Mutations in a nanobody modelled against a bacterial toxin

The target is the toxin component of a toxin-antitoxin system from Actinomycetota, possibly a single domain of it.

Target sequence: MASERVFVLDQVPQRHPNVTKDDAATAWNHCLACTPAFDKDPDRYIAIGIDGKGRYVELVVIRKPGGLWLVIHAQTPPEQDIKRRLGFGRGN

Starting nanobody, numbered sequentially rather than by an antibody scheme: QVQLQESGGGLVQAGGSLRLSCAASGNTIVDLDMGWYRQAPGKEREFVAAIGISGSTEYADSVKGRFTISRDNAKNTVYLQMNSLKPEDTAVYYCASLDPDYWGQGTQVTVSS

Co-folded model of the target and the binder:
């Protein structure tokens, strides 16, 4: 079976230079909370993970065919609305 | 909207090489992250390789070290160089953009033992 792969769009570090592609990928691989983002797009998820620098990173990812996760947005710190939607934030 | 057309598929013996091309029309791919997928009969579609607008790449473990994705924005084309081919690589290969996703119609690659 092929391993699951993560591809981070260039727009991520372009929009949030403090989150590199490696930071975003690490955060997704260490996802702490995740939920579907939109009713109309069942392949899209919002998440919070922890990167290699110990930061909580807010993510938007798309599930693509063939075992690929596509990270289209990453930022740190996470927005308060996203923490609330995920039930995240107790003691962090 | 972009139209994608693959070419370069065919029959090749194990250990051989092929180069697939994905020509885009209707719009430029310069701002699109692009990829290759494949599907063998009776199996689910499988990720093969991706290339970002910056030229960054990612590969499935099964092809890493053997396949190389590249892009030529001036020619509006994405390539997949496939070396050291194995019978397990036999599939229809699809070119696609990643977000938004546009798909080509596919090109058959058959690797004989």
């Amino acid at each position: 079976m092929a391993s699951e792969r993560v591809f981070v769009l260039d727009q991520v570090p372009q929009r949030h230079p403090n989150v590199t592609k490696d930071d975003a990928a690490t955060a997704w691989n260490h996802c702490l909370a995740c939920t579907p983002a939109f009713d109309k797009d069942p392949d899209r998820y919002i998440a919070i993970g922890i990167d290699g620098k110990g930061r909580y990173v807010e993510l938007v990812v798309i599930r693509k065919p063939g075992g690929l996760w596509l990270v289209i947005h990453a930022q740190t710190p996470p927005e308060q609305d996203i923490k609330r939607r995920l039930g995240f934030g107790r003691g962090n | 909207q972009v139209q994608l057309q693959e070419s370069g598929g065919g029959l090749v013996q194990a250990g051989g090489s092929l180069r697939l091309s994905c020509a885009a029309s209707g719009n430029t791919i310069v701002d699109l992250d692009m990829g290759w997928y494949r599907q063998a009969p009776g199996k689910e579609r499988e990720f093969v390789a991706a290339i970002g607008i910056s030229g960054s790449t990612e590969y499935a473990d099964s092809v890493k070290g053997r396949f190389t994705i590249s892009r030529d924005n001036a020619k509006n084309t994405v390539y997949l160089q496939m070396n050291s081919l194995k019978p397990e690589d036999t599939a229809v290969y699809y070119c696609a953009s990643l977000d938004p996703d546009y798909w080509g119609q596919g090109t058959q690659v058959t690797v004989s033992s």

All structures and binding outcomes here are computed predictions, and none comes from an experiment.

The first candidate carries Glu58Trp in CDR2 of the nanobody, where glutamate lies against target Arg5 and Phe7 and forms a salt bridge with the arginine. It is predicted to bind worse than the starting design, which remains the current lead. No reliable binding mode emerges, but tryptophan cannot keep the charge pairing and may be too bulky.

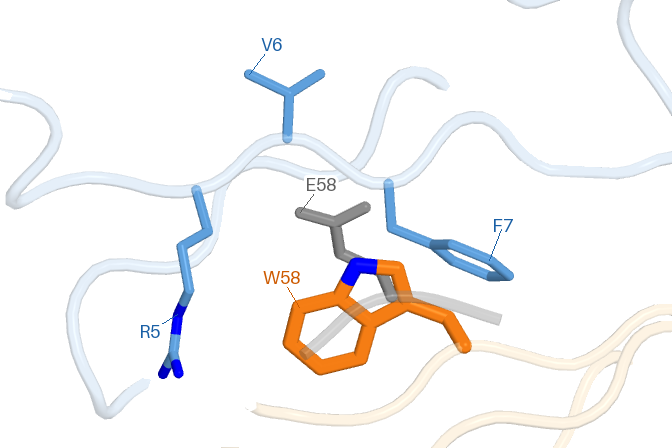
Glu58Trp is shown with target Arg5, Val6 and Phe7, with the old side chain gray, the new one orange and target residues blue. Dashes in these pictures mark polar contacts in a single prediction; the text goes by what most predictions agree on, which may be fewer bonds.

Leu98Asp alters a CDR3 leucine that rests on target Phe7 and Leu70 and hydrogen-bonds through its backbone to target Lys64. The calculation disfavors it. Its placement is uncertain, but burying a carboxylate against nonpolar side chains would probably be costly.

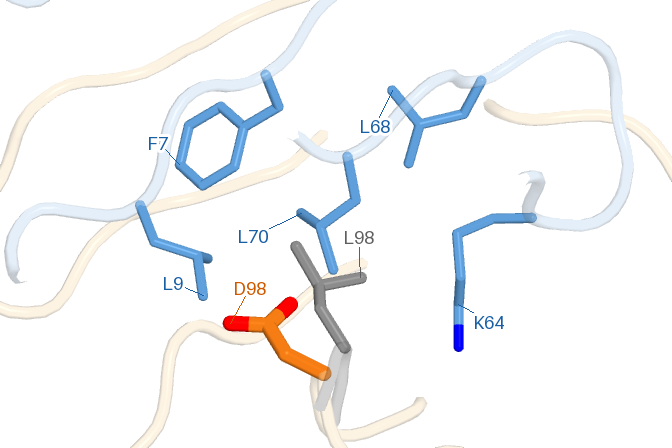
Leu98Asp, overlaid on the earlier design's pose, appears with target Phe7, Leu9, Lys64, Leu68 and Leu70.

Gly52Pro replaces a CDR2 glycine that only grazes target Phe7 and Asp10. The result is a predicted loss, with no dependable model of the complex. Proline restricts the backbone and removes its amide hydrogen, either of which could disturb the loop.

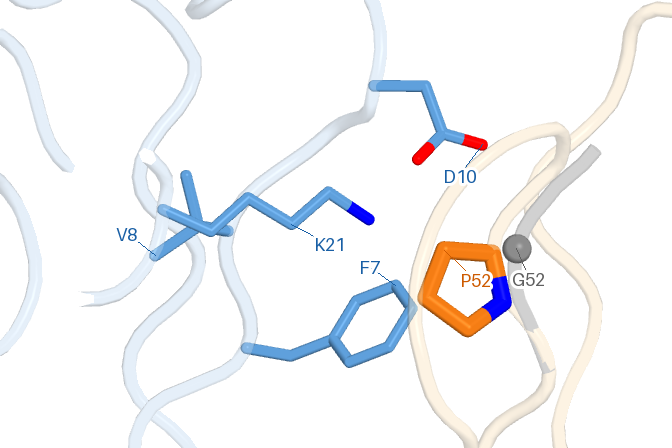
Gly52Pro is superimposed on the earlier design's pose beside target Phe7, Val8, Asp10 and Lys21.

Ser56Gly removes the CDR2 side chain that hydrogen-bonds to Lys21, in a helix of the target. This candidate probably ranks worse and is set aside. Its contacts cannot be assigned with confidence, though glycine has no side chain to offer the lysine.

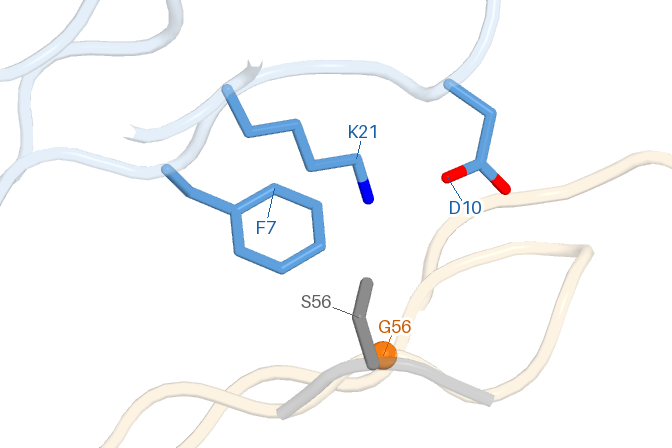
Ser56Gly is shown near target Phe7, Asp10 and Lys21.

In CDR2, Ile53 leans on target Asp10 and makes a backbone hydrogen bond to it. Ile53Gly leaves predicted binding about the same and is not adopted. The backbone bond survives without the packing, suggesting that the isoleucine side chain adds little.

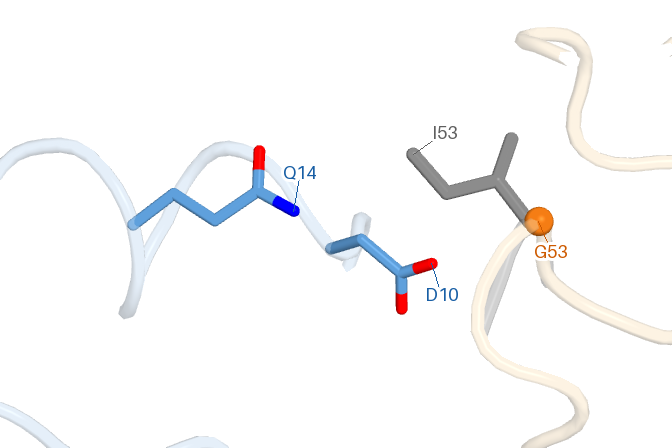
Ile53Gly appears with target Asp10 and Gln14.

Ser56Ala returns to the serine bonded to target Lys21, this time substituting a methyl side chain. The mutation is predicted to diminish binding. The model settles on no clear arrangement, but together with glycine the result suggests that the lysine needs a polar partner.

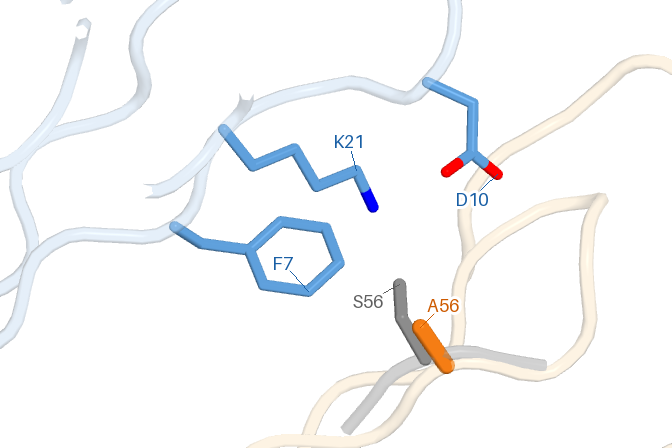
Ser56Ala is drawn alongside target Phe7, Asp10 and Lys21.

Asp33Leu changes a CDR1 aspartate that touches target Phe7 and Leu9 and sits near the like charge of target Asp10. It ranks worse, and no trustworthy pose is found. Although leucine might seem suited to these nonpolar neighbors, the site may need a compact, polar residue.

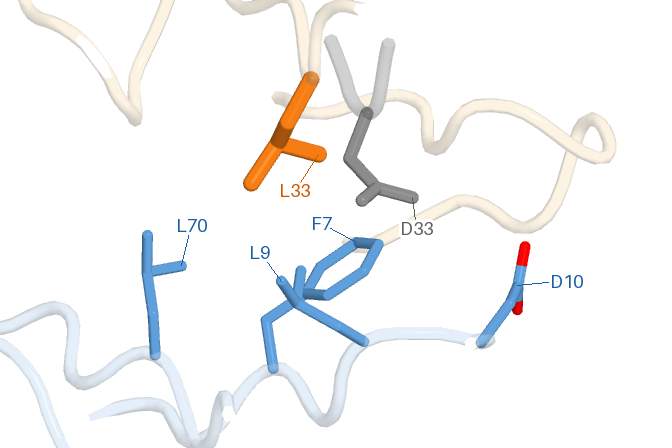
Asp33Leu is shown with target Phe7, Leu9, Asp10 and Leu70.

Gly52Asn puts an amide side chain where glycine makes only marginal contact with target Phe7 and Asp10. This candidate is predicted to bind worse. Its geometry is unresolved, but asparagine may be too large for the space between the loop and the target.

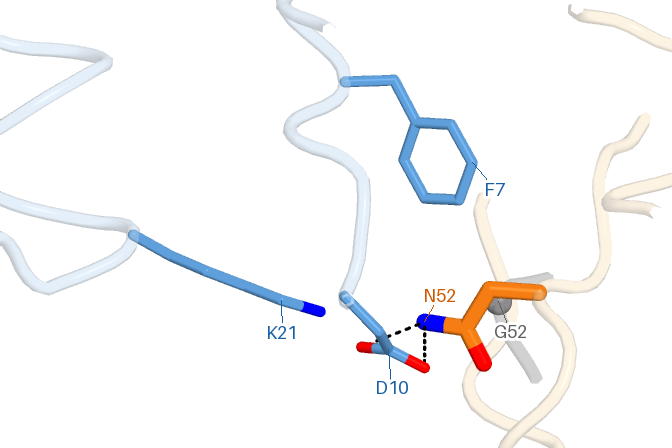
Gly52Asn appears beside target Phe7, Asp10 and Lys21.

Ser56Asp exchanges the hydroxyl bonded to target Lys21 for a carboxylate. The calculation favors it, and it becomes the current lead. The aspartate forms a salt bridge with Lys21 and touches target Phe7. That pairing likely outweighs repulsion from nearby target Asp10, and it fits the poorer showing of glycine and alanine, which cannot engage the lysine.

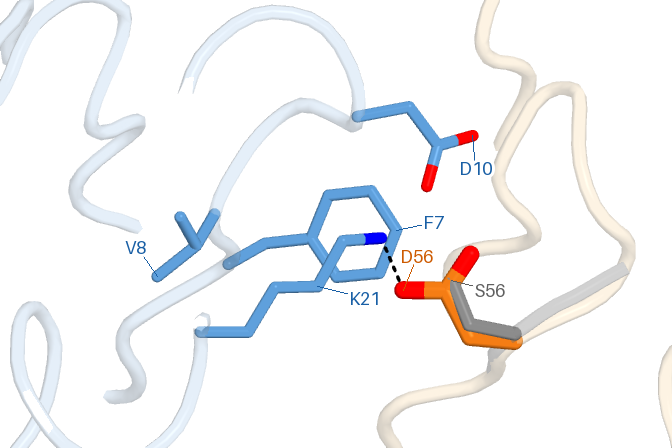
Ser56Asp is shown with target Phe7, Val8, Asp10 and Lys21.

On this background, Gly52Ser adds a small polar side chain to the position that skims target Phe7 and Asp10. It gives a predicted gain and joins Ser56Asp in the current lead. Serine packs against Phe7 and hydrogen-bonds to Asp10, while nanobody Asp56 gives up its Phe7 contact. A hydroxyl seems to fit where proline and asparagine did not, although those were tested before Asp56 was present.

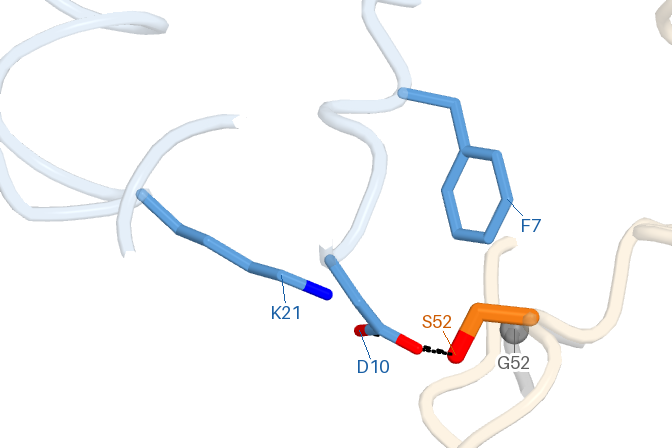
Gly52Ser is drawn with target Phe7, Asp10 and Lys21.

Ile53Asn replaces an isoleucine that, in the current lead, only brushes target Asp10. The candidate ranks worse. Asparagine makes equally little contact, and nanobody Asp99 loses its packing against target Ile62. Since glycine was tolerated earlier, losing the isoleucine is an unlikely cause, and the local contacts do not explain the result.

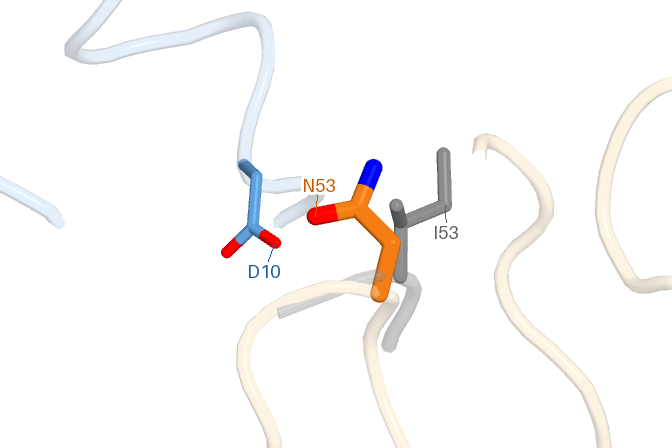
Ile53Asn is shown next to target Asp10.

Asp33Asn neutralizes the aspartate that now rests on target Leu9, still close to target Asp10. Predicted binding is essentially unchanged, so the aspartate stays. Asparagine keeps the Leu9 contact and removes the like-charge pairing, while nanobody Asp99 again leaves target Ile62. Set beside leucine, this suggests that shape and polarity matter more here than charge.

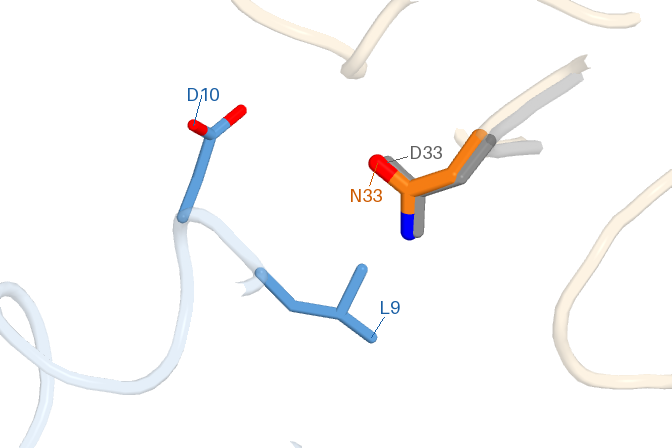
Asp33Asn appears with target Leu9 and Asp10.

Asp99Leu changes the CDR3 aspartate that lies against Ile62 on a strand of the target. It is predicted to boost binding and is added to the current lead. Leucine touches the same residue, so the benefit probably comes from a better chemical match: a nonpolar side chain covers isoleucine without the cost of stripping water from a charge.

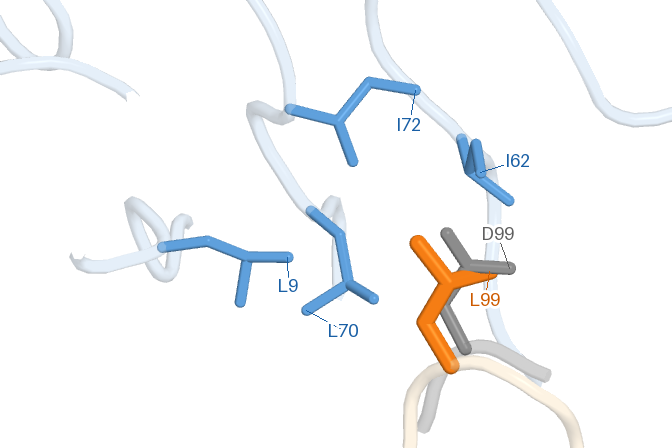
Asp99Leu is shown with target Leu9, Ile62, Leu70 and Ile72.

Leu98Phe enlarges the residue that packs against target Phe7 and Leu70 and bonds through its backbone to target Lys64. The candidate ranks about level with the current lead, which is retained. Phenylalanine keeps those interactions and adds packing with target Lys64 and Leu68, and nanobody Leu99 now reaches target Leu70. Given the aspartate result, nonpolar character seems to matter more than extra contact.

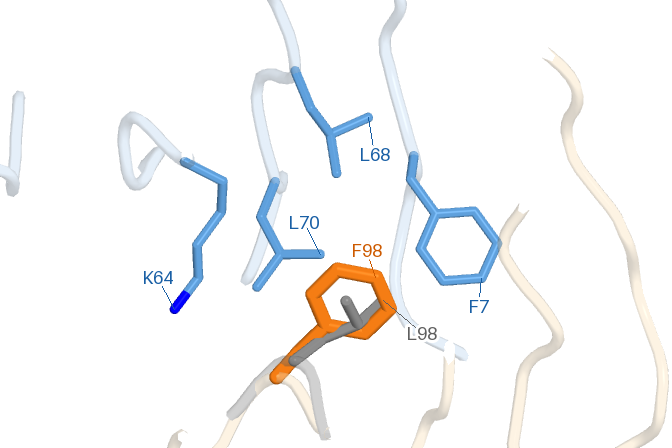
Leu98Phe is drawn among target Phe7, Lys64, Leu68 and Leu70.

Val30Ala shortens a CDR1 residue that has no persistent contact with the target. The calculation shows no clear preference, and valine is kept. Alanine does not engage the target either, as fits a position outside the interface.

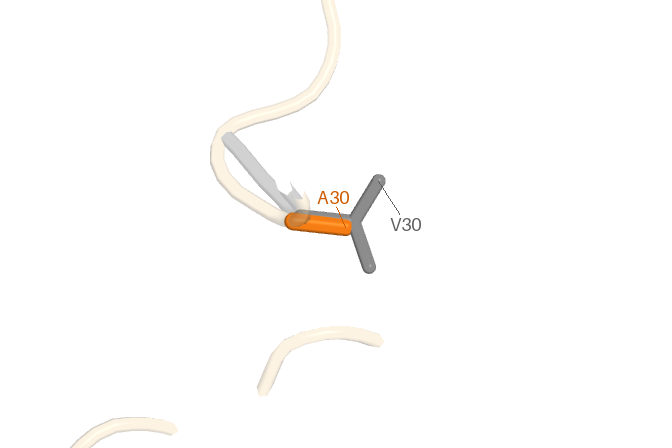
Val30Ala is shown with no target residue close enough to be drawn.

Ser54Lys replaces a CDR2 serine that hydrogen-bonds to target Asp10 through both backbone and side chain. There is no appreciable predicted change, and the mutation is not carried forward. Lysine keeps the backbone bond and packs against Asp10 without forming a salt bridge. Nanobody Ile53 regains its backbone bond to Asp10, while framework Asp61 loses a hydrogen bond to target Ser3, so these changes may offset one another.

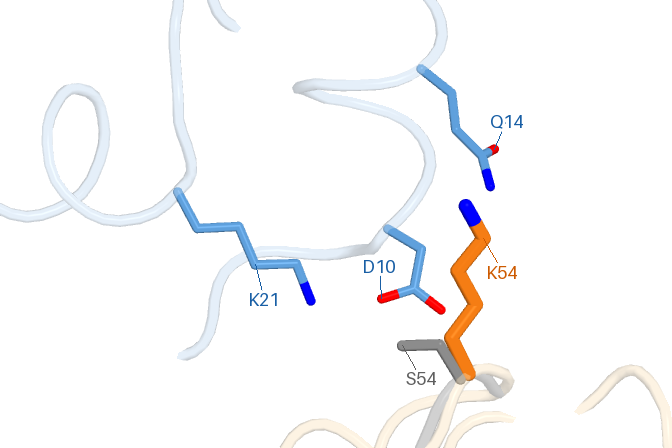
Ser54Lys appears with target Asp10, Gln14 and Lys21.

Asp33Trp places a large aromatic ring where aspartate meets target Leu9, near target Asp10. This candidate is predicted to bind far worse. No credible pose is obtained, but crowding is a plausible cause, consistent with asparagine being tolerated and leucine disfavored.

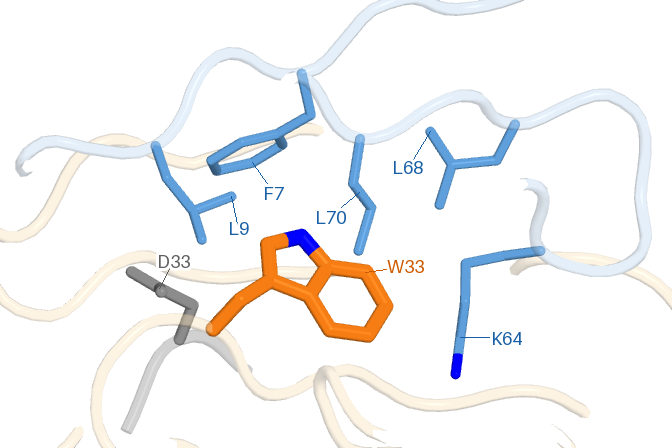
Asp33Trp is shown with target Phe7, Leu9, Lys64, Leu68 and Leu70.

The best design overall carries Gly52Ser+Ser56Asp+Asp99Leu. It is predicted to bind far better than the starting nanobody, and its interface is modelled with moderate confidence.

Final sequence: QVQLQESGGGLVQAGGSLRLSCAASGNTIVDLDMGWYRQAPGKEREFVAAISISGDTEYADSVKGRFTISRDNAKNTVYLQMNSLKPEDTAVYYCASLLPDYWGQGTQVTVSS

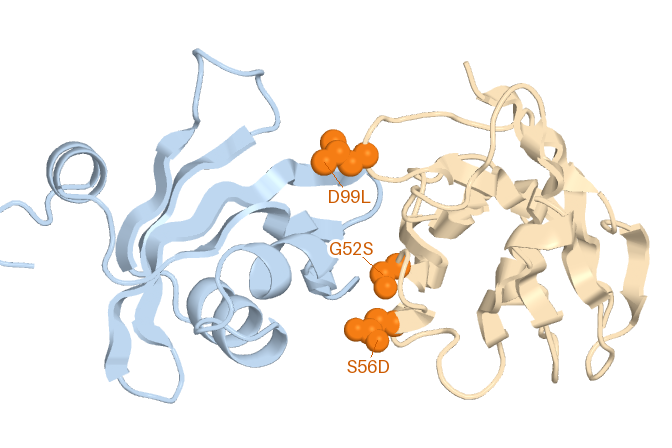
The final complex is shown with the target pale blue, the nanobody pale orange and the side chains that differ from the start as orange spheres.

For this target, the predictions favor nonpolar cover for the strand residues and matched polar partners around them. In CDR3, that means leucine or phenylalanine at 98 against target Phe7 and Leu70, and leucine at 99 against target Ile62. In CDR2, it means a small hydroxyl at 52 for target Asp10, a carboxylate at 56 for target Lys21, and glutamate at 58 for target Arg5. Nanobody position 33, beside target Leu9, is best kept compact and polar, whereas positions 30 and 54 tolerate the substitutions tried.

Other modelled contacts were never tested by mutation. Nanobody Tyr37 and Trp103 pack against target Pro65, Arg45 and Phe47 pair with the backbone of target Gly66, and Asp61 and Asp101 form salt bridges with target Arg5 and Lys64, respectively. The predictions argue against aspartate at nanobody position 98, leucine and especially tryptophan at 33, proline or asparagine at 52, asparagine at 53, tryptophan at 58, and alanine or probably glycine at 56.